# Mutations at the interface of a nanobody and a histidine kinase

The target was a histidine kinase from Bacillota, possibly a single domain of it.

Target sequence: MEEIKFEVPGKPEYIRMVRLSIGSIASVMGFDLDKTDDIKIAVEEACKTISCHGYEGYSDKYEVKCTISDENLTIDVTDFCNLDIFGVSNCENCHKENAIGFYLMKSLMDDVSLDKTEAGQKKIKMVKNK

Starting nanobody (VHH), numbered sequentially along the chain: QVQLVESGGGLVQPGGRLRLSCAASGFIEDFYLAQWYRQSPGTERELVAAIRTSGNRVDYGDSVKGRFTISRDNAKTTVYLEMNSLKPEDTATYYCSAFRAPDLYWGRGTQVTVSS

The two are predicted to dock like this:
């Protein structure tokens, strides 16, 4: 079992970098083209959904962790939204967009869950079976 | 400005049939994915069926497998849901959804009621 972890600035323009990186990982794991495309779209949607928090859609950064096994790819996307910096966070408004994007992710991946870290950061966990 | 408009809902007896249509205000081949969801009062929306524009790969929710069929009209901007052997538990508002990067679009929904 292998892990690959990277961090990107919490801005929508870096979503393409994350998508490309995950696409490469899926290709190396031997996912077929259809499954690789599903994974790339789901990861991009997770990054967009989790990083748009109502302070004009920005946060400090988000972390993407890939856990690679013989049977599946697990992807954890964690948002480091600093509510103290935002002051008047619209994270409640992000619930509506999170719910919408969550349906797309669920249609593309085999398992999707939304959770929080111990520190209160939002985390999306997605699993795609080979 | 993409608009999705559902039609074909209504009241039907158990064991009956309905065909839902979702008309898009653009070319459907520009979408990666089109989907049907449903929601009953007090529940979360659940996936009913999805169709990829490439290769016509389809997926179904477990509760509708074998009874529902998703399809699309390649010559038009329409996605269909054919619903057979309808049950009272299929009663819900049915929503069309379509994904075209970077956006996910939703229709306003059409009501399906299955009752005697």
């Amino acid at each position: 079992m292998e892990e690959i972890k990277f961090e990107v600035p919490g801005k929508p323009e870096y979503i393409r970098m994350v998508r490309l990186s995950i696409g490469s990982i899926a290709s190396v794991m031997g996912f077929d083209l259809d499954k690789t495309d599903d994974i790339k779209i789901a990861v991009e949607e997770a990054c967009k959904t989790i990083s748009c928090h109502g302070y004009e859609g920005y946060s400090d950064k988000y972390e993407v962790k890939c856990t690679i096994s013989d049977e599946n790819l697990t992807i954890d996307v964690t948002d480091f939204c600093n509510l103290d910096i935002f002051g008047v966070s619209n994270c409640e408004n992000c619930h509506k967009e999170n719910a919408i994007g969550f349906y797309l992710m669920k249609s593309l991946m085999d398992d999707v869950s939304l959770d929080k870290t111990e520190a209160g950061q939002k985390k999306i966990k997605m699993v795609k079976n080979k | 400005q993409v608009q999705l408009v559902e039609s074909g809902g209504g009241l039907v007896q158990p064991g009956g049939r309905l065909r839902l249509s979702c008309a898009a205000s653009g070319f459907i081949e520009d979408f990666y994915l089109a989907q049907w969801y449903r929601q009953s009062p007090g529940t979360e929306r659940e996936l009913v069926a999805a169709i990829r524009t490439s290769g016509n790969r389809v997926d179904y929710g477990d509760s509708v497998k074998g009874r529902f069929t998703i399809s699309r009209d390649n010559a038009k901007t329409t996605v269909y849901l054919e619903m057979n052997s309808l049950k009272p538990e299929d009663t819900a508002t049915y929503y069309c959804s379509a994904f075209r990067a970077p956006d996910l679009y939703w229709g306003r929904g059409t009501q399906v009621t299955v009752s005697s």

Nothing was measured in the laboratory, and every structure and outcome below came from computational prediction.

## Binder residues facing target Asp38

The first mutant combined Y32N and Q35S in the binder's CDR1. Tyr32 had rested against target Asp37, Ile41 and Leu108 and hydrogen-bonded to Asp38, while Gln35 had hydrogen-bonded to target Ser107. The mutant's predicted grip was looser than the starting design's. No reliable complex emerged, perhaps because the shorter side chains could not reach the old partners.

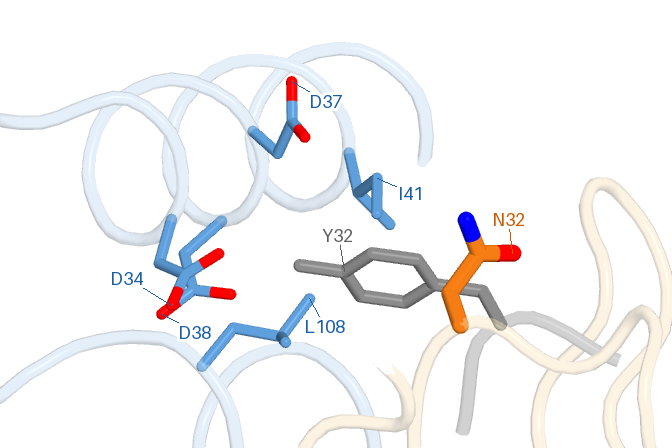
Y32N beside target Asp34, Asp37, Asp38, Ile41 and Leu108, with the old side chain gray, the new one orange and target residues blue. Throughout, dashed lines are the polar contacts of just the one model drawn; some don't hold up in repeat predictions, and the text doesn't count them.

R52L and L104N altered binder Arg52, which formed a salt bridge with target Asp38, and binder Leu104, which lay against target Ile100. For this pair, predicted binding was lower. The binder could not be placed with confidence, and either the lost charge or the lost nonpolar contact may have been responsible.

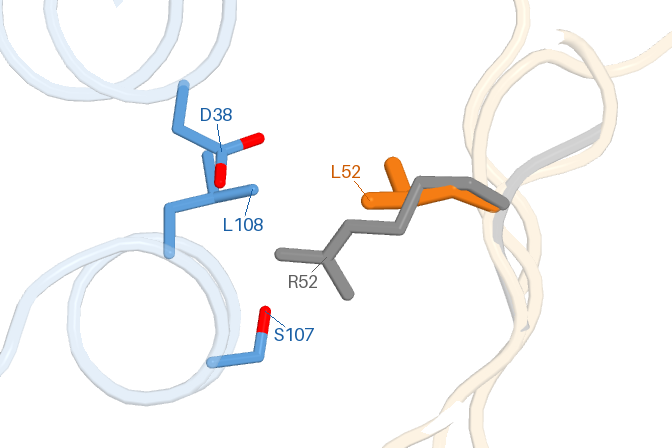
R52L overlaid on the earlier pose, near target Asp38, Ser107 and Leu108.

Y32W alone enlarged the binder ring lying against target Asp37, Ile41 and Leu108. Set against the running best, this mutant was a weaker binder in the prediction. Its placement was uncertain. Tryptophan may have been too bulky, and it lacked the hydroxyl that tyrosine offered to target Asp38.

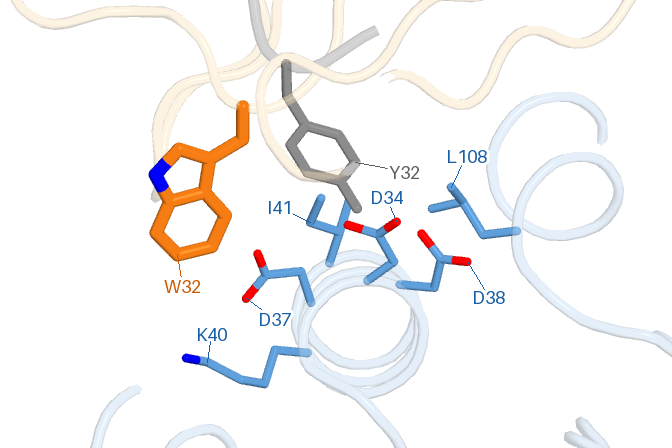
Y32W among target Asp34, Asp37, Asp38, Lys40, Ile41 and Leu108.

## The binder's Arg57 and CDR3 loop

R57K was paired with P102D. Binder Arg57 had formed a salt bridge with target Asp38 near the like-charged Lys128, and the backbone of binder Pro102 had hydrogen-bonded to target Lys48. Adding these mutations was expected to make binding weaker. No dependable pose resulted. Lysine kept the charge but offered fewer hydrogen-bond donors, and losing proline may have loosened CDR3.

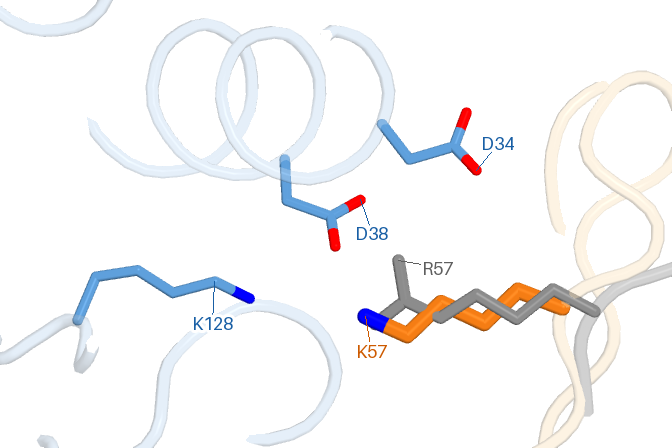
R57K overlaid on the earlier pose, near target Asp34, Asp38 and Lys128.

R57G removed the same salt-bridging side chain, while F99N replaced a binder ring that contacted target Ile41 and Leu104. Bearing both, the binder was predicted to bind less strongly. The model settled on no clear arrangement, plausibly because a charged anchor and a hydrophobic one were removed together.

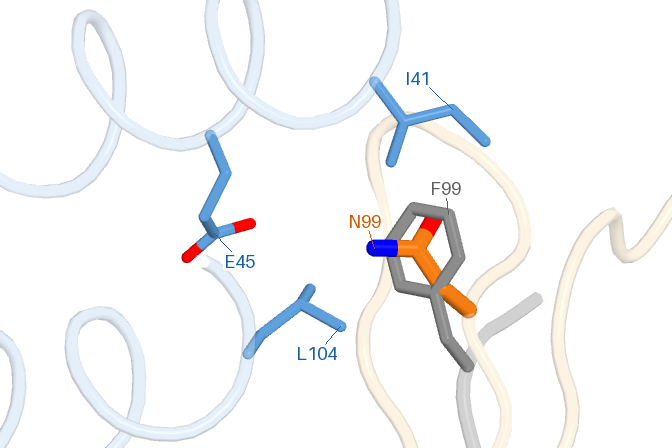
F99N near target Ile41, Glu45 and Leu104.

P102S and L104V changed the binder's CDR3 where it met target Lys48 and Ile100. The modelled grip was looser than before, so the starting design remained the running best. The complex was poorly defined. A more flexible loop or valine's shorter reach could each have contributed.

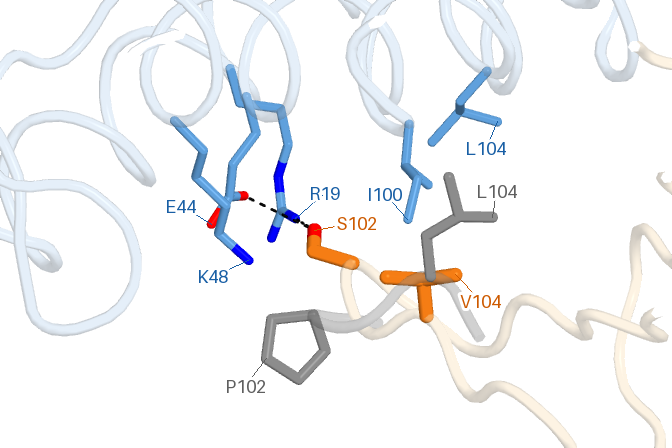
P102S and L104V with target Arg19, Glu44, Lys48, Ile100 and Leu104.

## CDR2 and the surrounding loops

R52K and D59F both lay in the binder's CDR2. Arg52 had paired with target Asp38, whereas Asp59 had made no stable contact. For this pair, predicted binding was much higher, and the mutant became the running best.

Lys52 formed salt bridges with both target Asp34 and Asp38, while Phe59 only grazed target Lys106. Elsewhere, binder Leu33 gained contact with target Ser107, Tyr37 with Ile100, and Leu47 with Tyr103. Binder Tyr37 lost its hydrogen bond to the target Tyr103 backbone, Arg45 left that tyrosine, and binder Leu104 drew back from target Ile100. Lysine's fit between the aspartates may have helped, as may the removal of an acid from the binder, but the two effects were not separated.

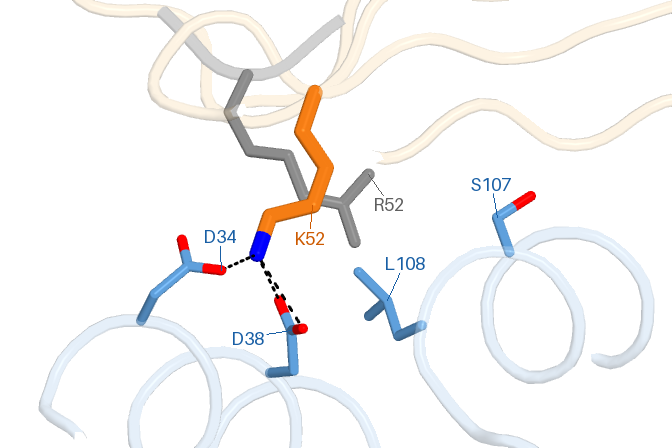
R52K near target Asp34, Asp38, Ser107 and Leu108.

The next mutant carried A34L and F59Y. Binder Ala34 had no lasting target contact, and Phe59 only brushed target Lys106. Set against the running best, it was a stronger predicted binder and took its place. Tyr59 lay against target Lys106 and Ser107, binder Ser54 gained a hydrogen bond to target Asp34, and Leu34 still made no steady contact. A hydroxyl-bearing ring may suit this polar patch, although an indirect effect of Leu34 could not be excluded.

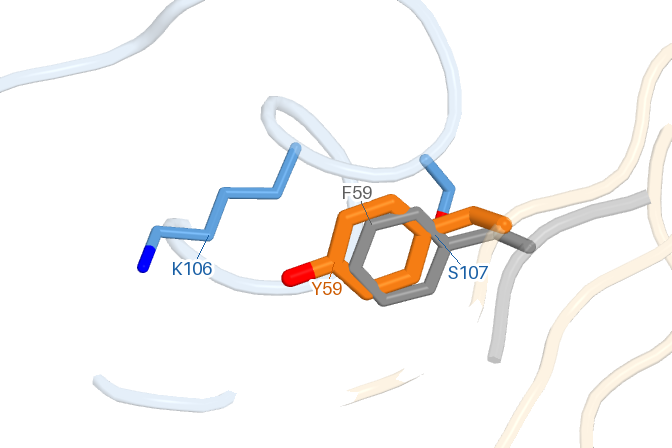
F59Y beside target Lys106 and Ser107.

A101D placed an acid at a binder CDR3 position with no consistent target contact. Adding it was expected to make binding little different, and it was not kept. Asp101 did form a salt bridge with target Arg19. The cost of stripping water from both charges may have offset that gain.

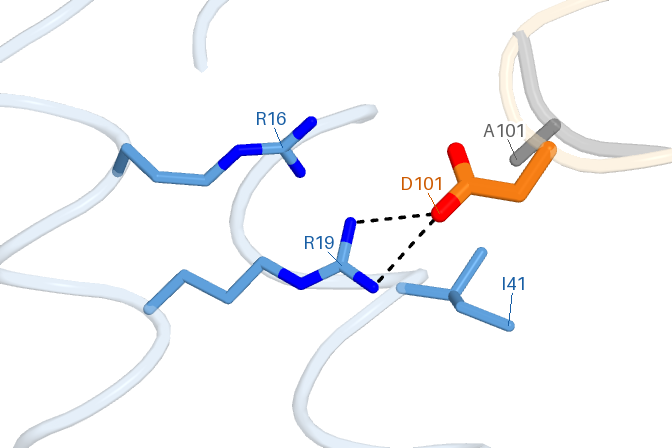
A101D near target Arg16, Arg19 and Ile41.

R57I came with Y59M. By this stage, binder Arg57 hydrogen-bonded to the backbone of target Ser107 and Met109, lay against Leu108 and formed a salt bridge with Asp110, still close to Lys128. Binder Tyr59 covered target Lys106 and Ser107. Bearing both mutations, the binder was computed to bind less strongly. Ile57 only skimmed target Asp34, Met59 kept just the Ser107 contact, and binder Leu104 settled against the target's own Leu104. Losing arginine's polar network was a likely cause, though the lost ring may also have mattered.

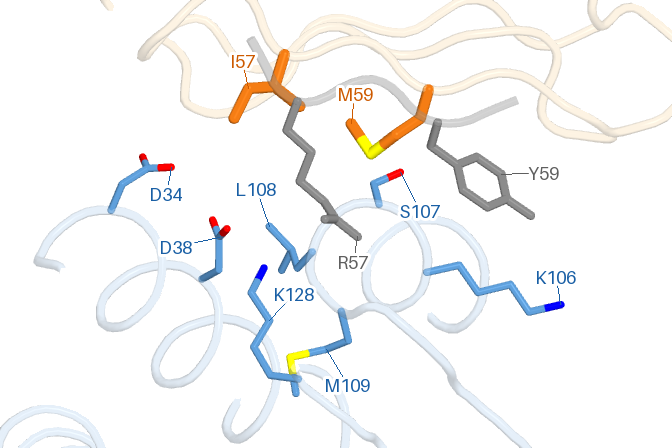
R57I and Y59M with target Asp34, Asp38, Lys106, Ser107, Leu108, Met109 and Lys128.

## Nonpolar contacts and the target's aspartates

F99S and P102L replaced binder Phe99, which sat against target Ile41 and Leu104, and Pro102, by then only in light contact with target Lys48. The predicted grip was far looser than before. No trustworthy pose was found. Serine could hardly have covered the hydrophobic patch, and leucine may have reshaped the loop.

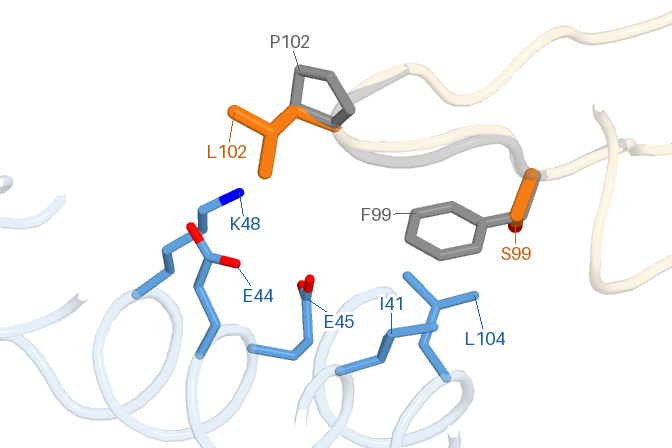
P102L and F99S overlaid on the earlier pose, near target Ile41, Glu44, Glu45, Lys48 and Leu104.

L33E and R57Y altered binder Leu33, which contacted target Ser107 and Leu108, and Arg57, with its backbone hydrogen bonds and salt bridge to target Asp110. For this pair, computed binding was much lower. The binder's position was unresolved. Glutamate probably put a charge against a nonpolar side chain, and tyrosine could not reproduce arginine's salt bridge.

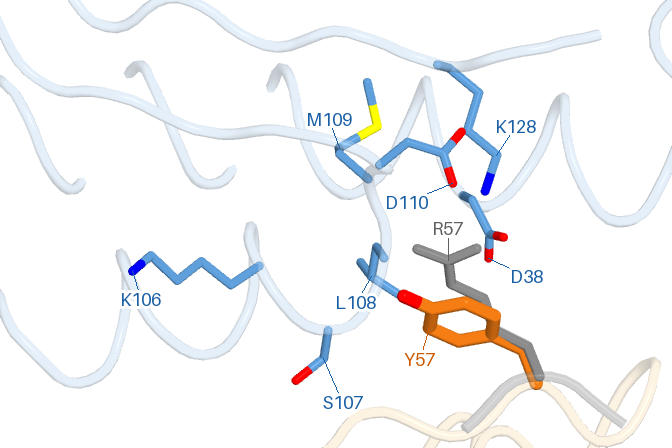
R57Y overlaid on the earlier pose, near target Asp38, Lys106, Ser107, Leu108, Met109, Asp110 and Lys128.

K52M and L104V changed binder Lys52, which bridged target Asp34 and Asp38, and binder Leu104, which lightly touched target Ile100 and Leu104. Set against the running best, the mutant was a far weaker predicted binder. It had no well-defined pose. Methionine resembles lysine in length but is neutral, making the missing charge a plausible cause, although valine's share was unknown.

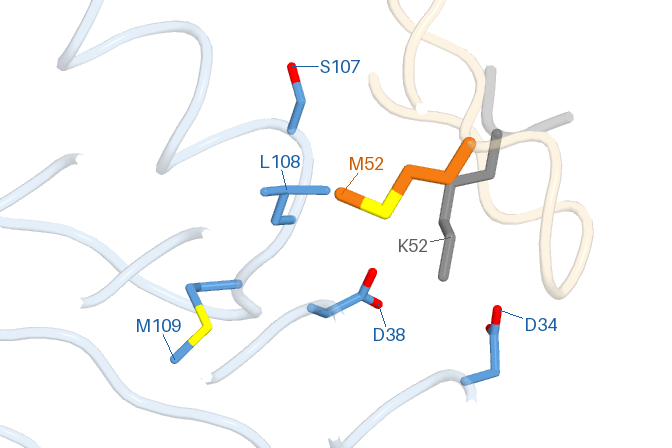
K52M overlaid on the earlier pose, near target Asp34, Asp38, Ser107, Leu108 and Met109.

Y32S was combined with S54E. Binder Tyr32 hydrogen-bonded to target Asp38 and the Asp34 backbone and lay against Asp37, Ile41 and Leu108, while binder Ser54 hydrogen-bonded to Asp34. Adding these mutations was expected to make binding much weaker. No convincing complex formed in the model. Serine probably left a gap, and glutamate may have been repelled by the target's aspartates.

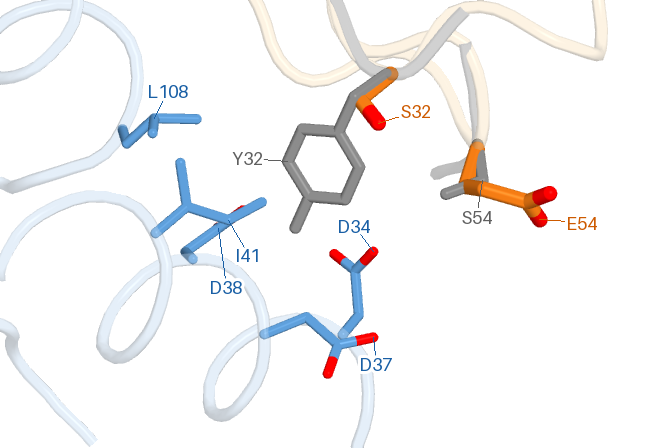
Y32S and S54E overlaid on the earlier pose, near target Asp34, Asp37, Asp38, Ile41 and Leu108.

K52D alone reversed the binder charge held between target Asp34 and Asp38. Bearing it, the binder was predicted to bind far less strongly. It adopted a different pose, in which Asp52 only grazed target Ile100. Repulsion probably drove it from the aspartates, and this single mutation gave the clearest evidence that the charge at position 52 mattered.

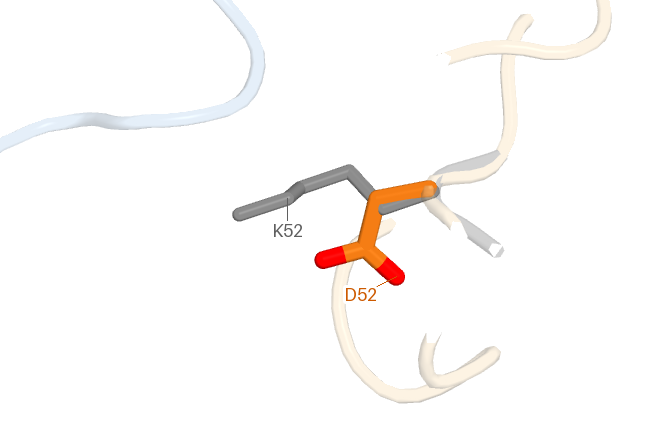
K52D with the old binder overlaid on the new pose, where no target residue was near enough to draw.

K52H and F99I replaced the binder's lysine at target Asp34 and Asp38 and its ring at target Ile41 and Leu104. The modelled grip was far looser than before. The binder could not be positioned reliably. Histidine is shorter than lysine and mostly neutral, and isoleucine may have covered less of the nonpolar patch than phenylalanine.

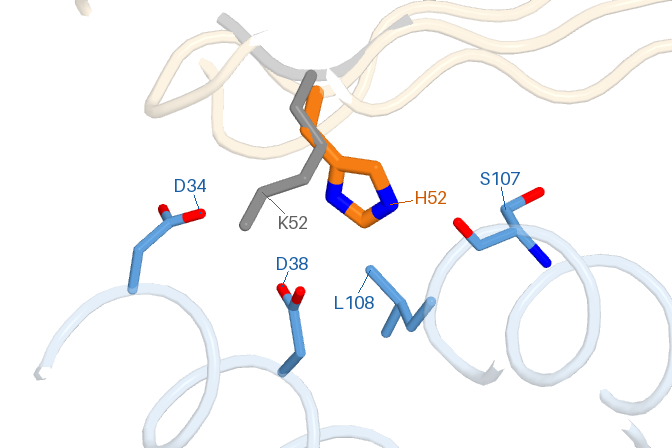
K52H overlaid on the earlier pose, near target Asp34, Asp38, Ser107 and Leu108.

## Around target Asp34 and Ile100

Y32K and L104F changed binder Tyr32, set between the target's aspartates, Ile41 and Leu108, and binder Leu104, at the edge of target Ile100 and Leu104. For this pair, predicted binding was about steady, and neither mutation was carried forward.

Lys32 formed salt bridges with target Asp34, Asp37 and Asp38 while retaining contact with Ile41 and Leu108. Phe104 sat more fully against target Ile100 and Leu104. However, binder Lys52 came close to the like-charged target Lys128, and binder Tyr59 lost contact with target Ser107. These gains and losses may have cancelled. Like tyrosine, lysine seemed to supply a slender nonpolar body with a donor at its tip.

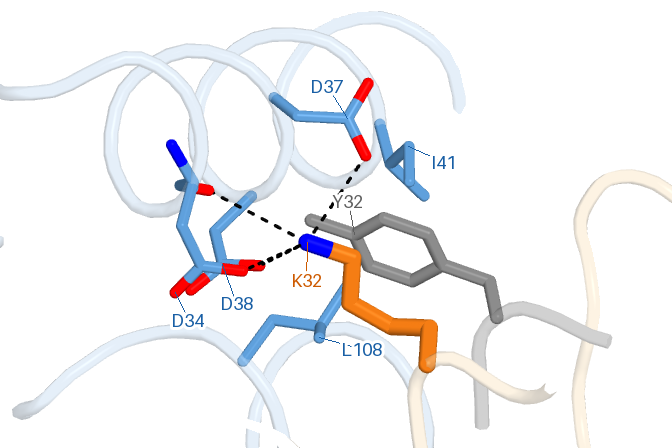
Y32K among target Asp34, Asp37, Asp38, Ile41 and Leu108.

N56T changed a binder CDR2 residue that had no persistent target contact. Set against the running best, the mutant was a stronger predicted binder and was kept. Thr56 lay against target Asp34 and hydrogen-bonded to it, while binder Ser54 lost its bond to that residue. Binder Lys52 gained contact with target Leu108, and Arg57 gained contact with Ser107 and a hydrogen bond to the Lys106 backbone. The branched, hydroxyl-bearing threonine may have seated the whole loop more closely.

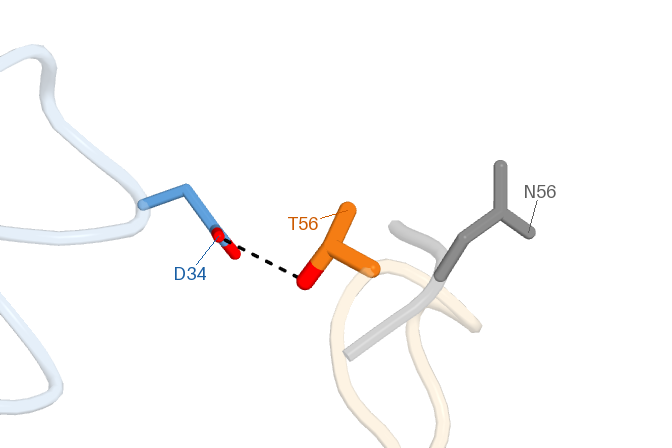
N56T beside target Asp34.

## What the target wants from a binder

The best design overall carried A34L, R52K, N56T and D59Y. It was predicted to bind far better than the starting design, with a confidently modelled interface.

Final sequence: QVQLVESGGGLVQPGGRLRLSCAASGFIEDFYLLQWYRQSPGTERELVAAIKTSGTRVYYGDSVKGRFTISRDNAKTTVYLEMNSLKPEDTATYYCSAFRAPDLYWGRGTQVTVSS

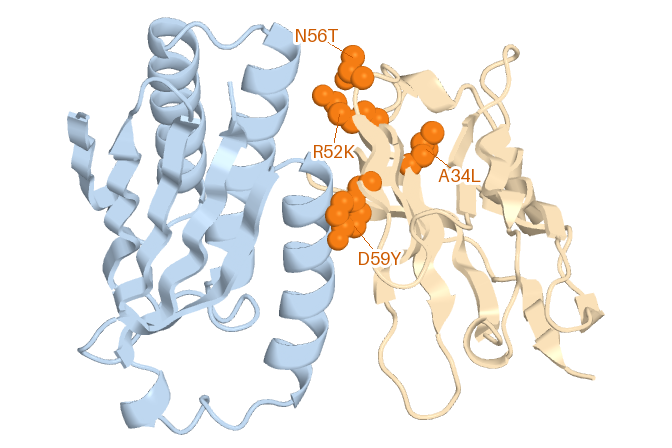
The whole final complex, with the target pale blue, the binder pale orange and side chains that differ from the start as orange spheres.

The predictions favored positive charge and hydrogen-bond donors opposite target Asp34, Asp37 and Asp38. The binder supplied these with lysine at 52, threonine at 56 and tyrosine at 32, where lysine was also tolerated alongside L104F.

Along target Lys106 to Asp110, they favored binder Arg57 for backbone hydrogen bonds and a salt bridge, with Tyr59 and Leu33 providing close contact and Gln35 bonding to Ser107. The nonpolar surface was covered by binder Phe99 at target Ile41 and Leu104, and by framework Tyr37, Leu47 and Trp106 around target Ile100 and Tyr103.

The predictions disfavored an acid at binder position 52 and tryptophan at 32, each tested alone. Mutants with neutral residues at 52, short ones at 32 or 104, acids at 33 or 54, or any tested replacement of Arg57, Phe99 or Pro102 also fared worse, though always with a second mutation present. An added salt bridge to target Arg19 brought no clear predicted benefit.